Mutating a nanobody against a RapZ C-terminal domain

An aspartate on one helix of the target is the most distinctive residue of this site, a negative charge set beside leucine, proline and aromatic side chains. The target is a RapZ C-terminal domain-containing protein from Desulfobulbaceae, possibly just one domain of it, and the binder is a 125-residue nanobody. All structures and binding changes described here are computed, and none is measured.

Target sequence: MLSFLSRVRVQRERCVLTEKRGEAISNSGVQPFKVSLFSFGFKHGAPVADLVWDVRFLPNPYWVAELKERSGLEVDVAAYVLENDTAREFFVLLEPLLLYLCDHHADGKRGELHIAVGCTGGRHRSVAVVEYLRKFLDRTPYNLNVFHRDKEKR

Starting nanobody: QVQLVETGGGLVQAGGSLRLSCAASGRSLRSYTIAWFRQAPGTEREFVALIYANGDTEYADSVKGRFVISRDNDKNMAYLQMNSLKSEDTAIYYCGAGRFGLYDDPRNPNNYDYWGQGTQVTVSS

In silico complex, binder last:
């Protein structure tokens, strides 16, 4: 089990904003910050997103006869993908990182953060991970939009 | 660096009400779970109520229907409204703040990152 000790010690950093040509800040059109979280399959083309997590290192249900034709929305597929040490270690690292990124993007008045999670086909592993992260992020104050891009393909 | 300061404790007669405040400084706690715990002499710190960053709440069975937790993220504050107070509610009340993974237990006081120094609530009969 990774301990808290891998928690990043915040160094004091100079906040240097590198901006394109300076422009006056406008308050018109301020939108509530939101997070878009979605699954995809690499075989169907990688998306344009702010963050992309490749989760093909997780156990692959495709090779299990009982799970192959199901999706990551189903409890037994999600359990196969997520109930193991590899996934637990991944989430211990990812969860605090996502809170950090969401907090800072919300403070920066950015309108939206796009988070994509990919596996080969976009039906099993990436869907299971996205649904896990949806539950995790539902406890934040951030507006959350969740969809599964390739779950119904093939 | 985060500091939590509880206020609003004091002496109150049974059946009365008190409102505790938890003021946070040093950083915004908008993504934190905020909780109240209490401790009577010779006992362990006991879960009272929590409020998740999204506003969802949970209560110990002993306080359901009598206590209401709330938060104001703009003011970096959390509150505990305590109604219908009983002598059994006498304790030092502590405000805690923490971030939890999906499977962490937010009712376990050992999982919290920051604590206030506590405020005494005494209920006389």
């Amino acid at each position: 089990m990774l301990s808290f000790l891998s928690r990043v010690r915040v160094q004091r950093e100079r906040c240097v904003l590198t901006e394109k040509r300076g422009e006056a800040i406008s308050n018109s059109g301020v939108q509530p910050f939101k997070v878009s979280l979605f699954s995809f399959g690499f075989k169907h083309g990688a998306p344009v997103a702010d963050l992309v997590w490749d989760v093909r290192f997780l156990p692959n249900p495709y090779w299990v006869a009982e799970l192959k034709e199901r999706s990551g929305l189903e409890v037994d597929v999600a359990a196969y993908v997520l109930e193991n040490d590899t996934a637990r270690e991944f989430f211990v690292l990812l969860e605090p990182l996502l809170l950090y990124l969401c907090d800072h993007h919300a403070d920066g008045k950015r309108g939206e953060l796009h988070i994509a999670v990919g596996c080969t086909g976009g039906r099993h592993r990436s869907v299971a991970v996205v649904e896990y992260l949806r539950k995790f992020l539902d406890r934040t104050p951030y507006n959350l939009n969740v969809f599964h891009r390739d779950k119904e393909k093939r | 660096q985060v500091q939590l300061v509880e206020t609003g404790g004091g002496l109150v007669q049974a059946g009365g009400s008190l409102r505790l405040s938890c003021a946070a400084s040093g950083r915004s706690l908008r993504s934190y779970t905020i909780a109240w715990f209490r401790q009577a002499p010779g006992t362990e710190r006991e879960f009272v109520a929590l409020i998740y960053a999204n506003g969802d709440t949970e209560y110990a069975d002993s306080v359901k229907g009598r206590f209401v937790i709330s938060r104001d993220n703009d003011k970096n504050m959390a509150y505990l409204q305590m109604n219908s107070l009983k002598s059994e509610d006498t304790a030092i009340y502590y405000c805690g703040a923490g971030r939890f993974g999906l499977y962490d237990d937010p009712r376990n006081p050992n999982n919290y990152d920051y604590w206030g120094q506590g405020t005494q609530v005494t209920v006389s009969s």

Numbering runs sequentially along each chain, without an antibody scheme. The aspartate is target Asp103, and in the starting model the binder's Arg30 and Ser31 in CDR1 and Arg99 in CDR3 converge on it. CDR2 lies against target Arg139, while CDR3 also reaches target Tyr132 and Lys135. Each mutant is built from and compared with the best design so far, called the incumbent.

1. Tyr52His/Ala53Leu ranks far lower than the starting design. Both positions are in CDR2, where Tyr52 rests against target Arg139 and Ala53 grazes target Arg139, Thr140 and Pro141. The mutant cannot be placed reliably, so its contacts are unknown. Histidine offers less nonpolar surface and leucine needs more room, and either could be responsible.

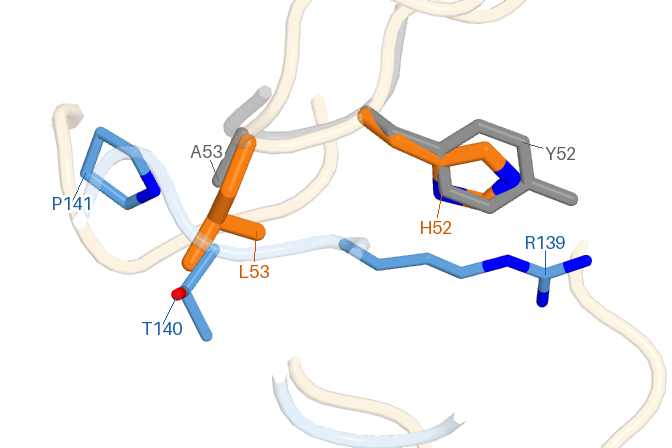
Tyr52His/Ala53Leu laid onto the earlier pose near target Arg139, Thr140 and Pro141, with old side chains in gray, new ones in orange and target residues in blue. Throughout, dashed lines are the polar contacts of just the one model drawn; only those that persist from model to model count as bonds in the text.

2. Ala53Asn/Leu102Gln is predicted to bind far more weakly. In the incumbent, CDR3 Leu102 lies against target Tyr132 and Lys135, and its backbone hydrogen-bonds to target Glu95. No trustworthy pose emerges for the mutant. A polar amide may suit that ring and the lysine's carbon chain poorly, but the enlargement of Ala53 could matter just as much.

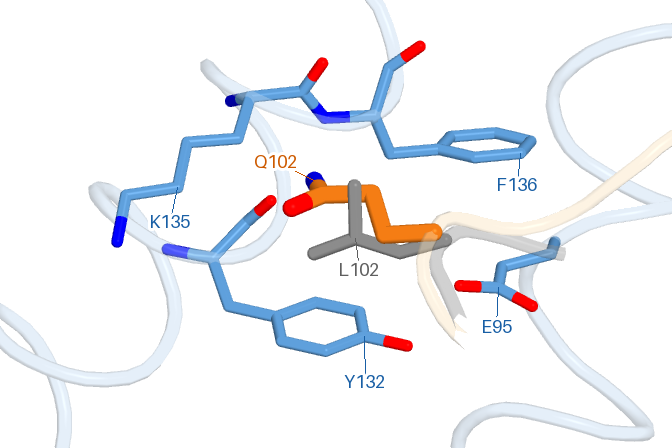
Leu102Gln laid onto the earlier pose, with target Glu95, Tyr132, Lys135 and Phe136.

3. Tyr52Phe/Leu102Phe ranks much worse. One mutation removes only a hydroxyl from the ring beside target Arg139, while the other puts a rigid ring where leucine meets target Tyr132 and Lys135. The binder's placement becomes uncertain. Crowding at position 102 is plausible, though this pair cannot separate it from the loss of the hydroxyl.

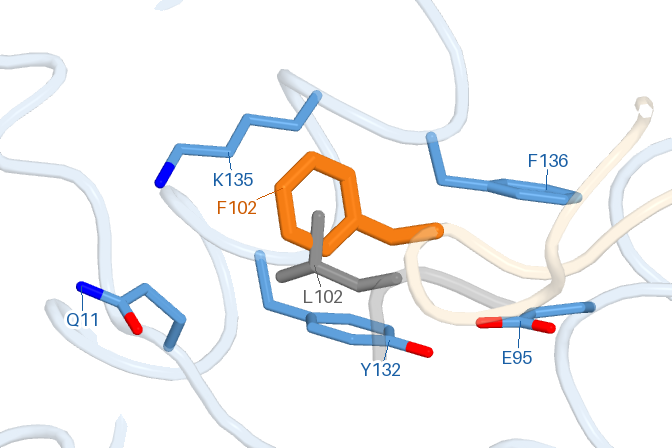
Leu102Phe with target Gln11, Glu95, Tyr132, Lys135 and Phe136.

4. Ser31Asn/Ala53Ile is predicted to impair binding severely. CDR1 Ser31 hydrogen-bonds to target Asp103, and asparagine would present its donor group farther from the backbone. Isoleucine adds branched bulk beside target Thr140 and Pro141. The pose is again unresolved. Larger residues at position 53 have now accompanied several steep falls, which hints at limited room, but always alongside another mutation.

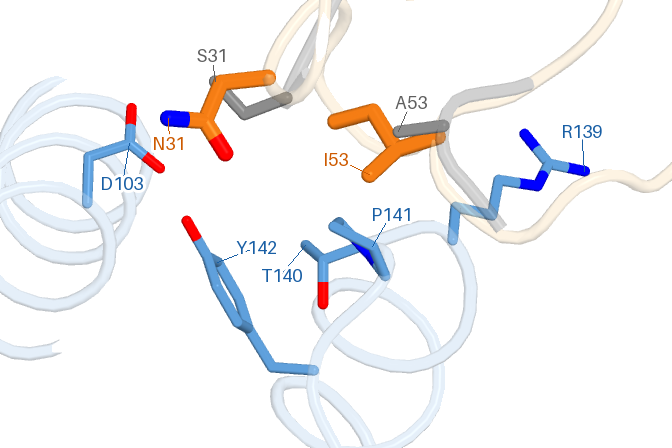
Ser31Asn/Ala53Ile laid onto the earlier pose, with target Asp103 and Arg139 through Tyr142.

5. With Arg30Ile/Ser31Gly, the design ranks lower. CDR1 Arg30 forms a salt bridge with target Asp107 and hydrogen-bonds to target Tyr142 and the backbone of target Asp103. Neither isoleucine nor glycine has a side chain able to replace these bonds or the one from Ser31. There is no dependable model of the mutant, but stripping polar partners from an acidic patch is a likely cost.

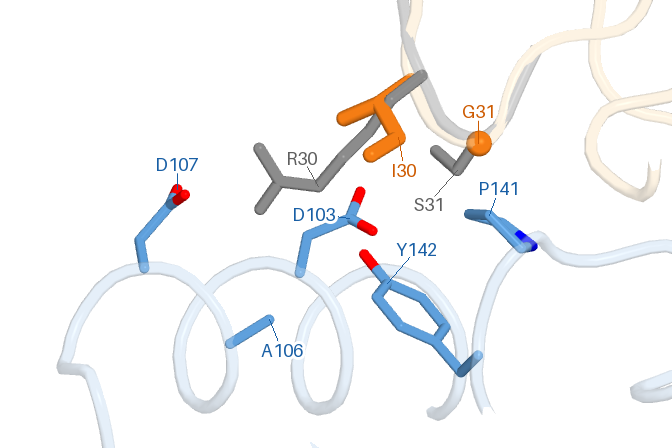
Arg30Ile/Ser31Gly laid onto the earlier pose, with target Asp103, Ala106, Asp107, Pro141 and Tyr142.

6. Phe100Leu/Tyr103Ala is predicted to strengthen binding and becomes the incumbent. In CDR3, Leu100 only brushes target Phe136, as phenylalanine did, and Ala103 gives up most of the tyrosine's contact with target Tyr132. These contacts do not explain the gain. The binder shifts, so removing aromatic bulk may let the loop settle better, but neither mutation can be credited alone.

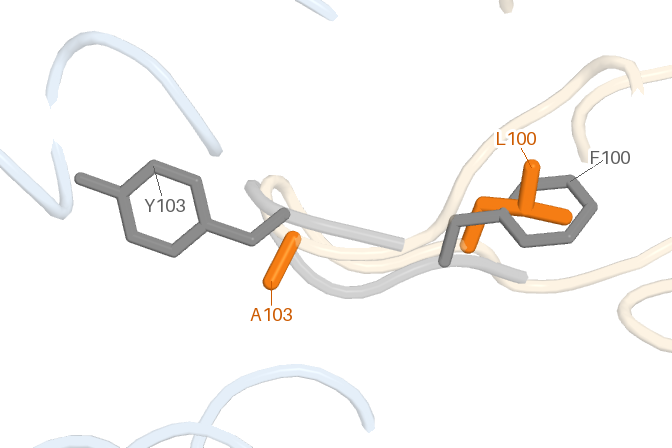
Phe100Leu/Tyr103Ala, with the old binder laid onto the new pose and no target residue close enough to draw.

7. Arg99Leu ranks worse than the new incumbent. The binder's Arg99, in CDR3, leans on target Leu99 and forms a salt bridge with target Asp103. Leucine keeps the nonpolar contact in a shifted pose but has nothing to offer the aspartate. Hydrophobic contact with target Leu99 alone appears to be insufficient.

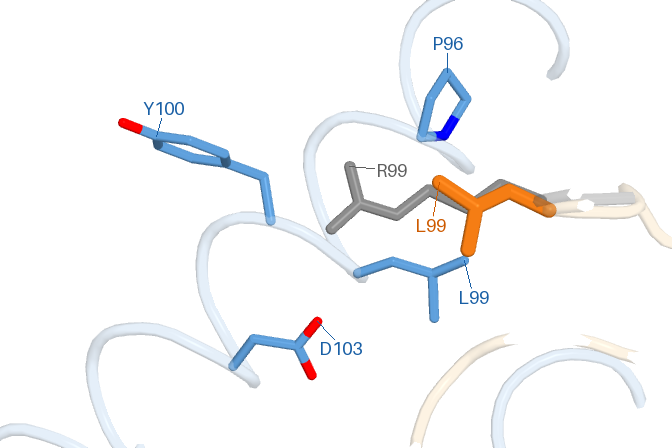
Arg99Leu with target Pro96, Leu99, Tyr100 and Asp103.

8. Leu102Ile is predicted to weaken binding. In the incumbent's pose, Leu102 nestles among target Tyr132, Lys135, Phe136 and Arg139. Isoleucine retains the first three, but the binder moves, losing the Arg139 contact and the backbone hydrogen bond to target Glu95. Since the two side chains are isomers, shape is the likely cause: branching next to the backbone may hinder the loop's fit.

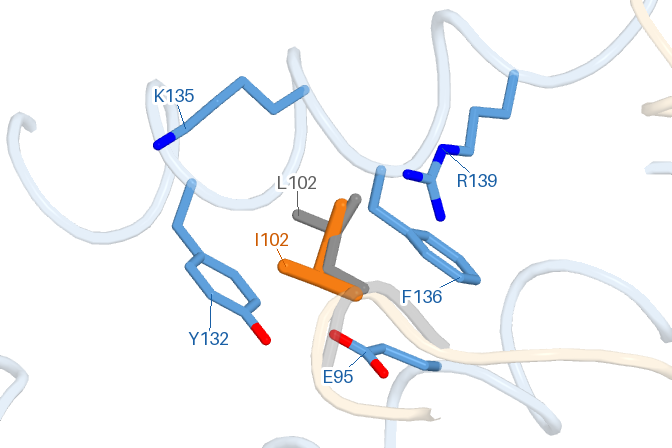
Leu102Ile with target Glu95, Tyr132, Lys135, Phe136 and Arg139.

9. Arg99Tyr ranks higher and takes over as the incumbent. The salt bridge to target Asp103 becomes a hydrogen bond, the ring lies against target Pro96, Leu99, Tyr100 and Asp103, and the backbone hydrogen-bonds to target Arg7. Tyrosine seems to suit this spot by covering a broad nonpolar surface while still reaching the aspartate. The pose also adjusts in CDR1. Binder Arg27 gains a salt bridge to target Asp107 and both packing and a hydrogen bond with target His104, while binder Arg30 loses its hydrogen bonds to target Tyr142 and the Asp103 backbone.

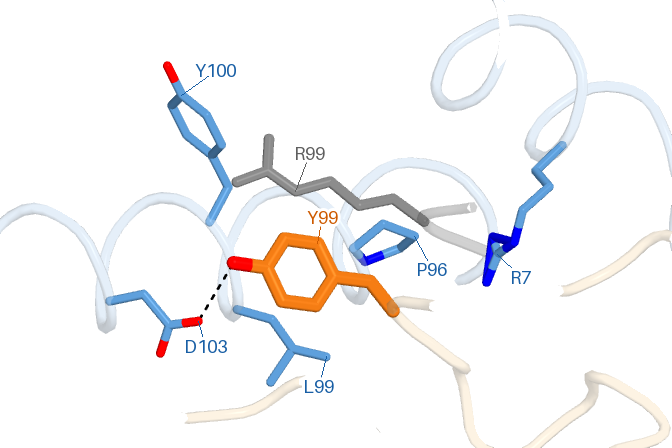
Arg99Tyr with target Arg7, Pro96, Leu99, Tyr100 and Asp103.

10. For Tyr52Arg, the prediction is weaker binding. Tyrosine rests on target Arg139, whereas the new arginine finds no lasting partner, perhaps because like charges repel. The effect spreads as the binder shifts: its Asn54 loses a hydrogen bond to the backbone of target Asp138, and its Leu102 comes away from target Tyr132 and Lys135.

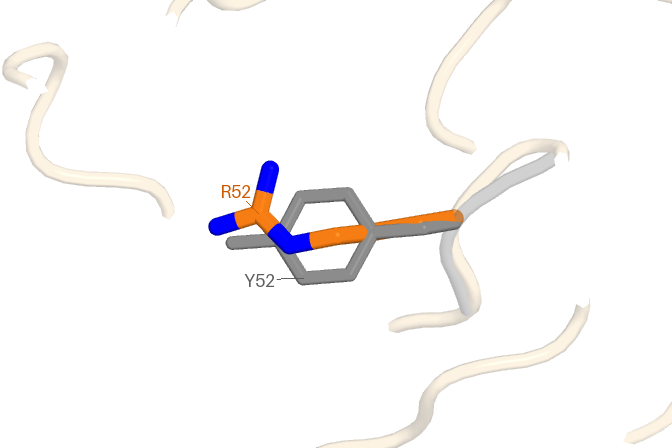
Tyr52Arg, with the old binder laid onto the new pose and no target residue near enough to show.

11. Arg30Trp/Leu100Ile ranks far lower. Arg30 lies along target Asp103 and Ala106 and pairs with the charge of target Asp107. In the altered pose, tryptophan contacts target Gln31, Asp103 and Tyr142 but offers Asp107 only a hydrogen bond. Ile100, like leucine, merely skims target Arg7, Leu99, Phe136 and Arg139. The lost salt bridge is the visible suspect, although isoleucine could also distort CDR3.

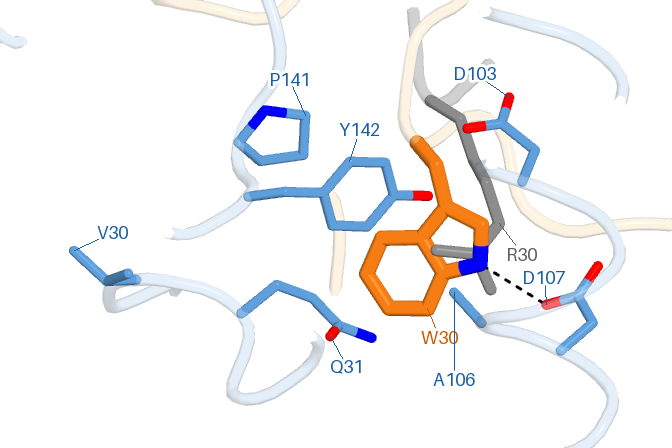
Arg30Trp with target Val30, Gln31, Asp103, Ala106, Asp107, Pro141 and Tyr142.

12. Tyr99His is predicted to impair binding greatly. Histidine touches only target Leu99, giving up the rest of tyrosine's packing and the hydrogen bonds to target Asp103 and Arg7. As the pose moves, binder Arg27 loses its salt bridge, and binder Arg30 leaves target Asp103 and Ala106 while regaining its bond to target Tyr142. Reach probably matters here: arginine and tyrosine extend to the aspartate, while the shorter leucine and histidine do not.

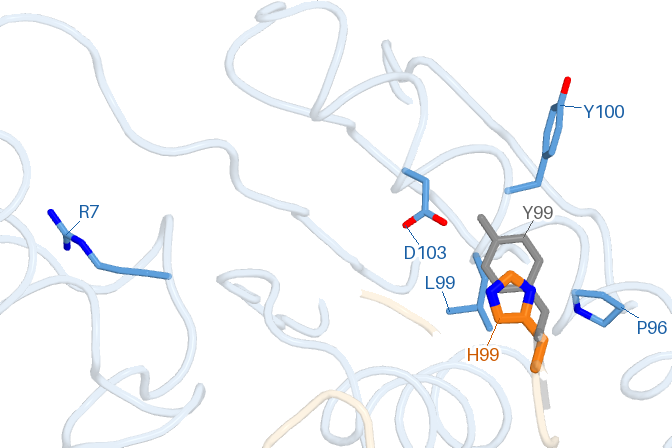
Tyr99His with target Arg7, Pro96, Leu99, Tyr100 and Asp103.

13. Leu102Met ranks about level with the incumbent, which stays. In a shifted pose, methionine keeps the backbone hydrogen bond to target Glu95 and lies against target Glu95 and Phe136. It lacks leucine's contacts with target Tyr132, Lys135 and Arg139, and the backbone pairing with target Cys15. Leucine and methionine both keep the Glu95 bond that isoleucine loses, suggesting that this position accepts an aliphatic chain with no branch next to the backbone.

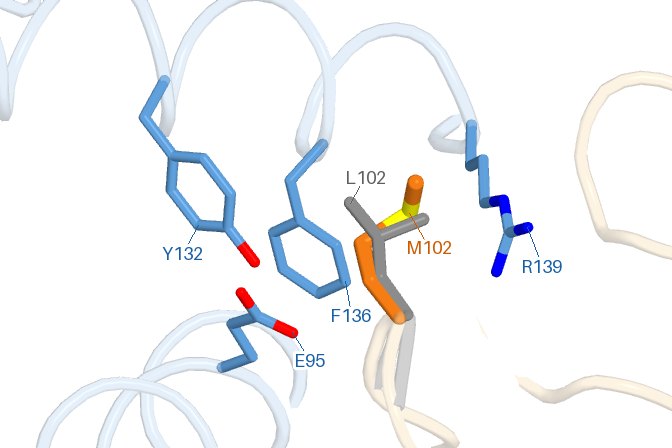
Leu102Met, with the old binder laid onto the new pose, beside target Glu95, Tyr132, Phe136 and Arg139.

14. Ala103Tyr leaves predicted binding essentially unchanged and is not carried forward. The binder's Ala103 only grazes target Arg12, Glu13 and Glu95, whereas the restored tyrosine settles against target Arg88, Phe91 and Val92. The binder moves, and its Leu102 trades target Lys135 for Glu95. Alanine is thus dispensable in this background. That points tentatively to Phe100Leu as the source of the earlier gain, though position 99 has changed since.

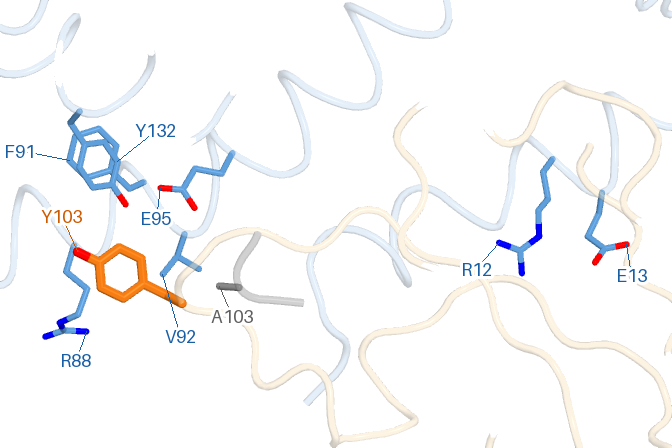
Ala103Tyr with target Arg12, Glu13, Arg88, Phe91, Val92, Glu95 and Tyr132.

15. Asp56Tyr ranks worse. CDR2 Asp56 sits against Arg21 in a target loop, while tyrosine makes no persistent contact and the pose changes. A small acidic side chain plausibly suits this stretch, which also carries target Lys20, although the modelled aspartate contact is packing and not a salt bridge.

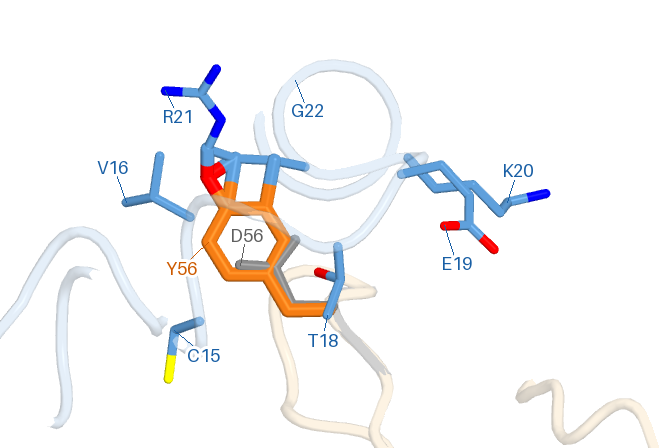
Asp56Tyr, with the old binder laid onto the new pose, beside target Cys15, Val16 and Thr18 through Gly22.

16. Tyr52Leu is predicted to bind about as tightly as the incumbent, which is retained. Leucine takes over the contact with target Arg139, although the pose shifts and binder Arg27 loses its salt bridge to target Asp107. Together with the arginine mutant, this suggests that position 52 needs uncharged packing surface more than a ring or a hydroxyl.

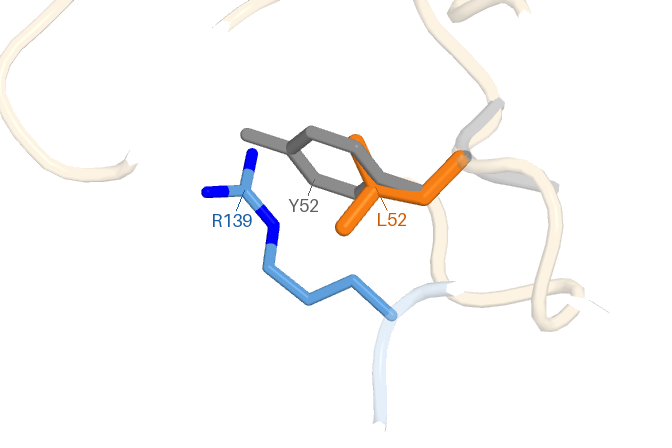
Tyr52Leu, with the old binder laid onto the new pose, beside target Arg139.

17. Glu58Thr/Leu100Trp ranks much lower. CDR2 Glu58 rests against target Leu17, and CDR3 Leu100 lies at the fringe of target Arg7, Leu99, Phe136 and Arg139. The mutant has no reliable placement. Tryptophan may overfill the space under CDR3, or the shorter, neutral threonine may lose a useful contact, and the two effects cannot be separated.

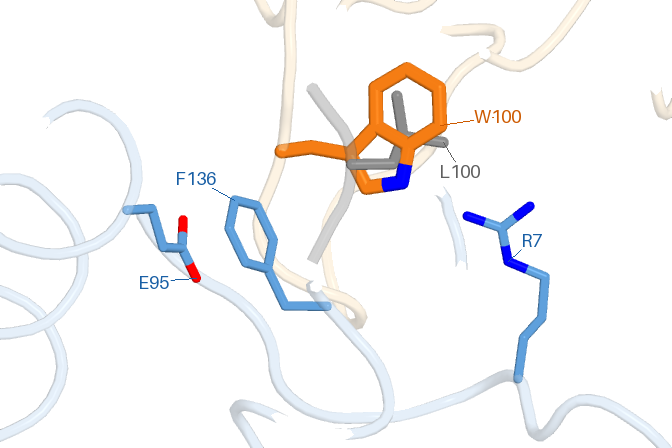
Leu100Trp with target Arg7, Glu95 and Phe136.

The best design overall is mutant 9, carrying Arg99Tyr/Phe100Leu/Tyr103Ala. It ranks far higher than the starting nanobody, and its predicted interface is moderately confident.

Final nanobody: QVQLVETGGGLVQAGGSLRLSCAASGRSLRSYTIAWFRQAPGTEREFVALIYANGDTEYADSVKGRFVISRDNDKNMAYLQMNSLKSEDTAIYYCGAGYLGLADDPRNPNNYDYWGQGTQVTVSS

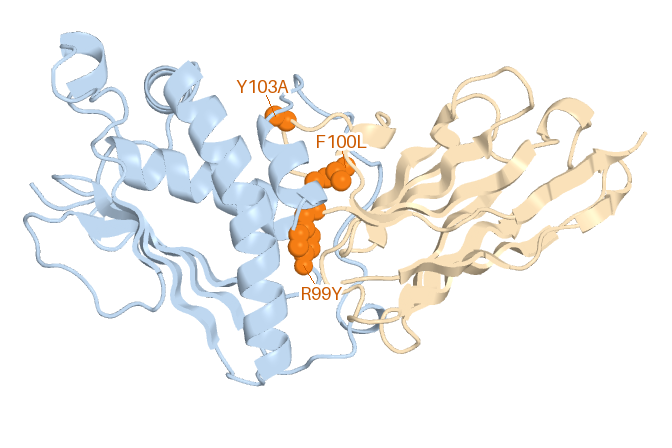
The whole final complex, with the target in pale blue, the binder in pale orange and the side chains that differ from the start as orange spheres.

Against this target, the predictions favor an interface built around binder positions 99 and 102. Position 99 does best with tyrosine, which covers target Pro96, Leu99 and Tyr100 and reaches target Asp103; leucine and histidine are to be avoided. Position 102 takes leucine or methionine, but not isoleucine, beside target Phe136, with its backbone bonded to target Glu95. Position 103 accepts alanine or tyrosine. Leucine is the best-supported choice at position 100, though it is never tested alone.

Around this core, the modelled interface pairs binder Arg27 and Arg30 with target Asp107, and binder Ser31 with target Asp103. The Arg27 salt bridge can be lost at little apparent cost. Target Arg7 forms salt bridges with binder Asp104 and Asp113, neither of which is varied. In CDR2, the predictions favor tyrosine or leucine over arginine at position 52, facing target Arg139, and aspartate over tyrosine at position 56, near target Arg21, while binder Asn54 bonds to the target backbone. Enlarging Ala53 or replacing Arg30, Ser31 or Glu58 also looks risky, although that evidence comes only from paired mutations.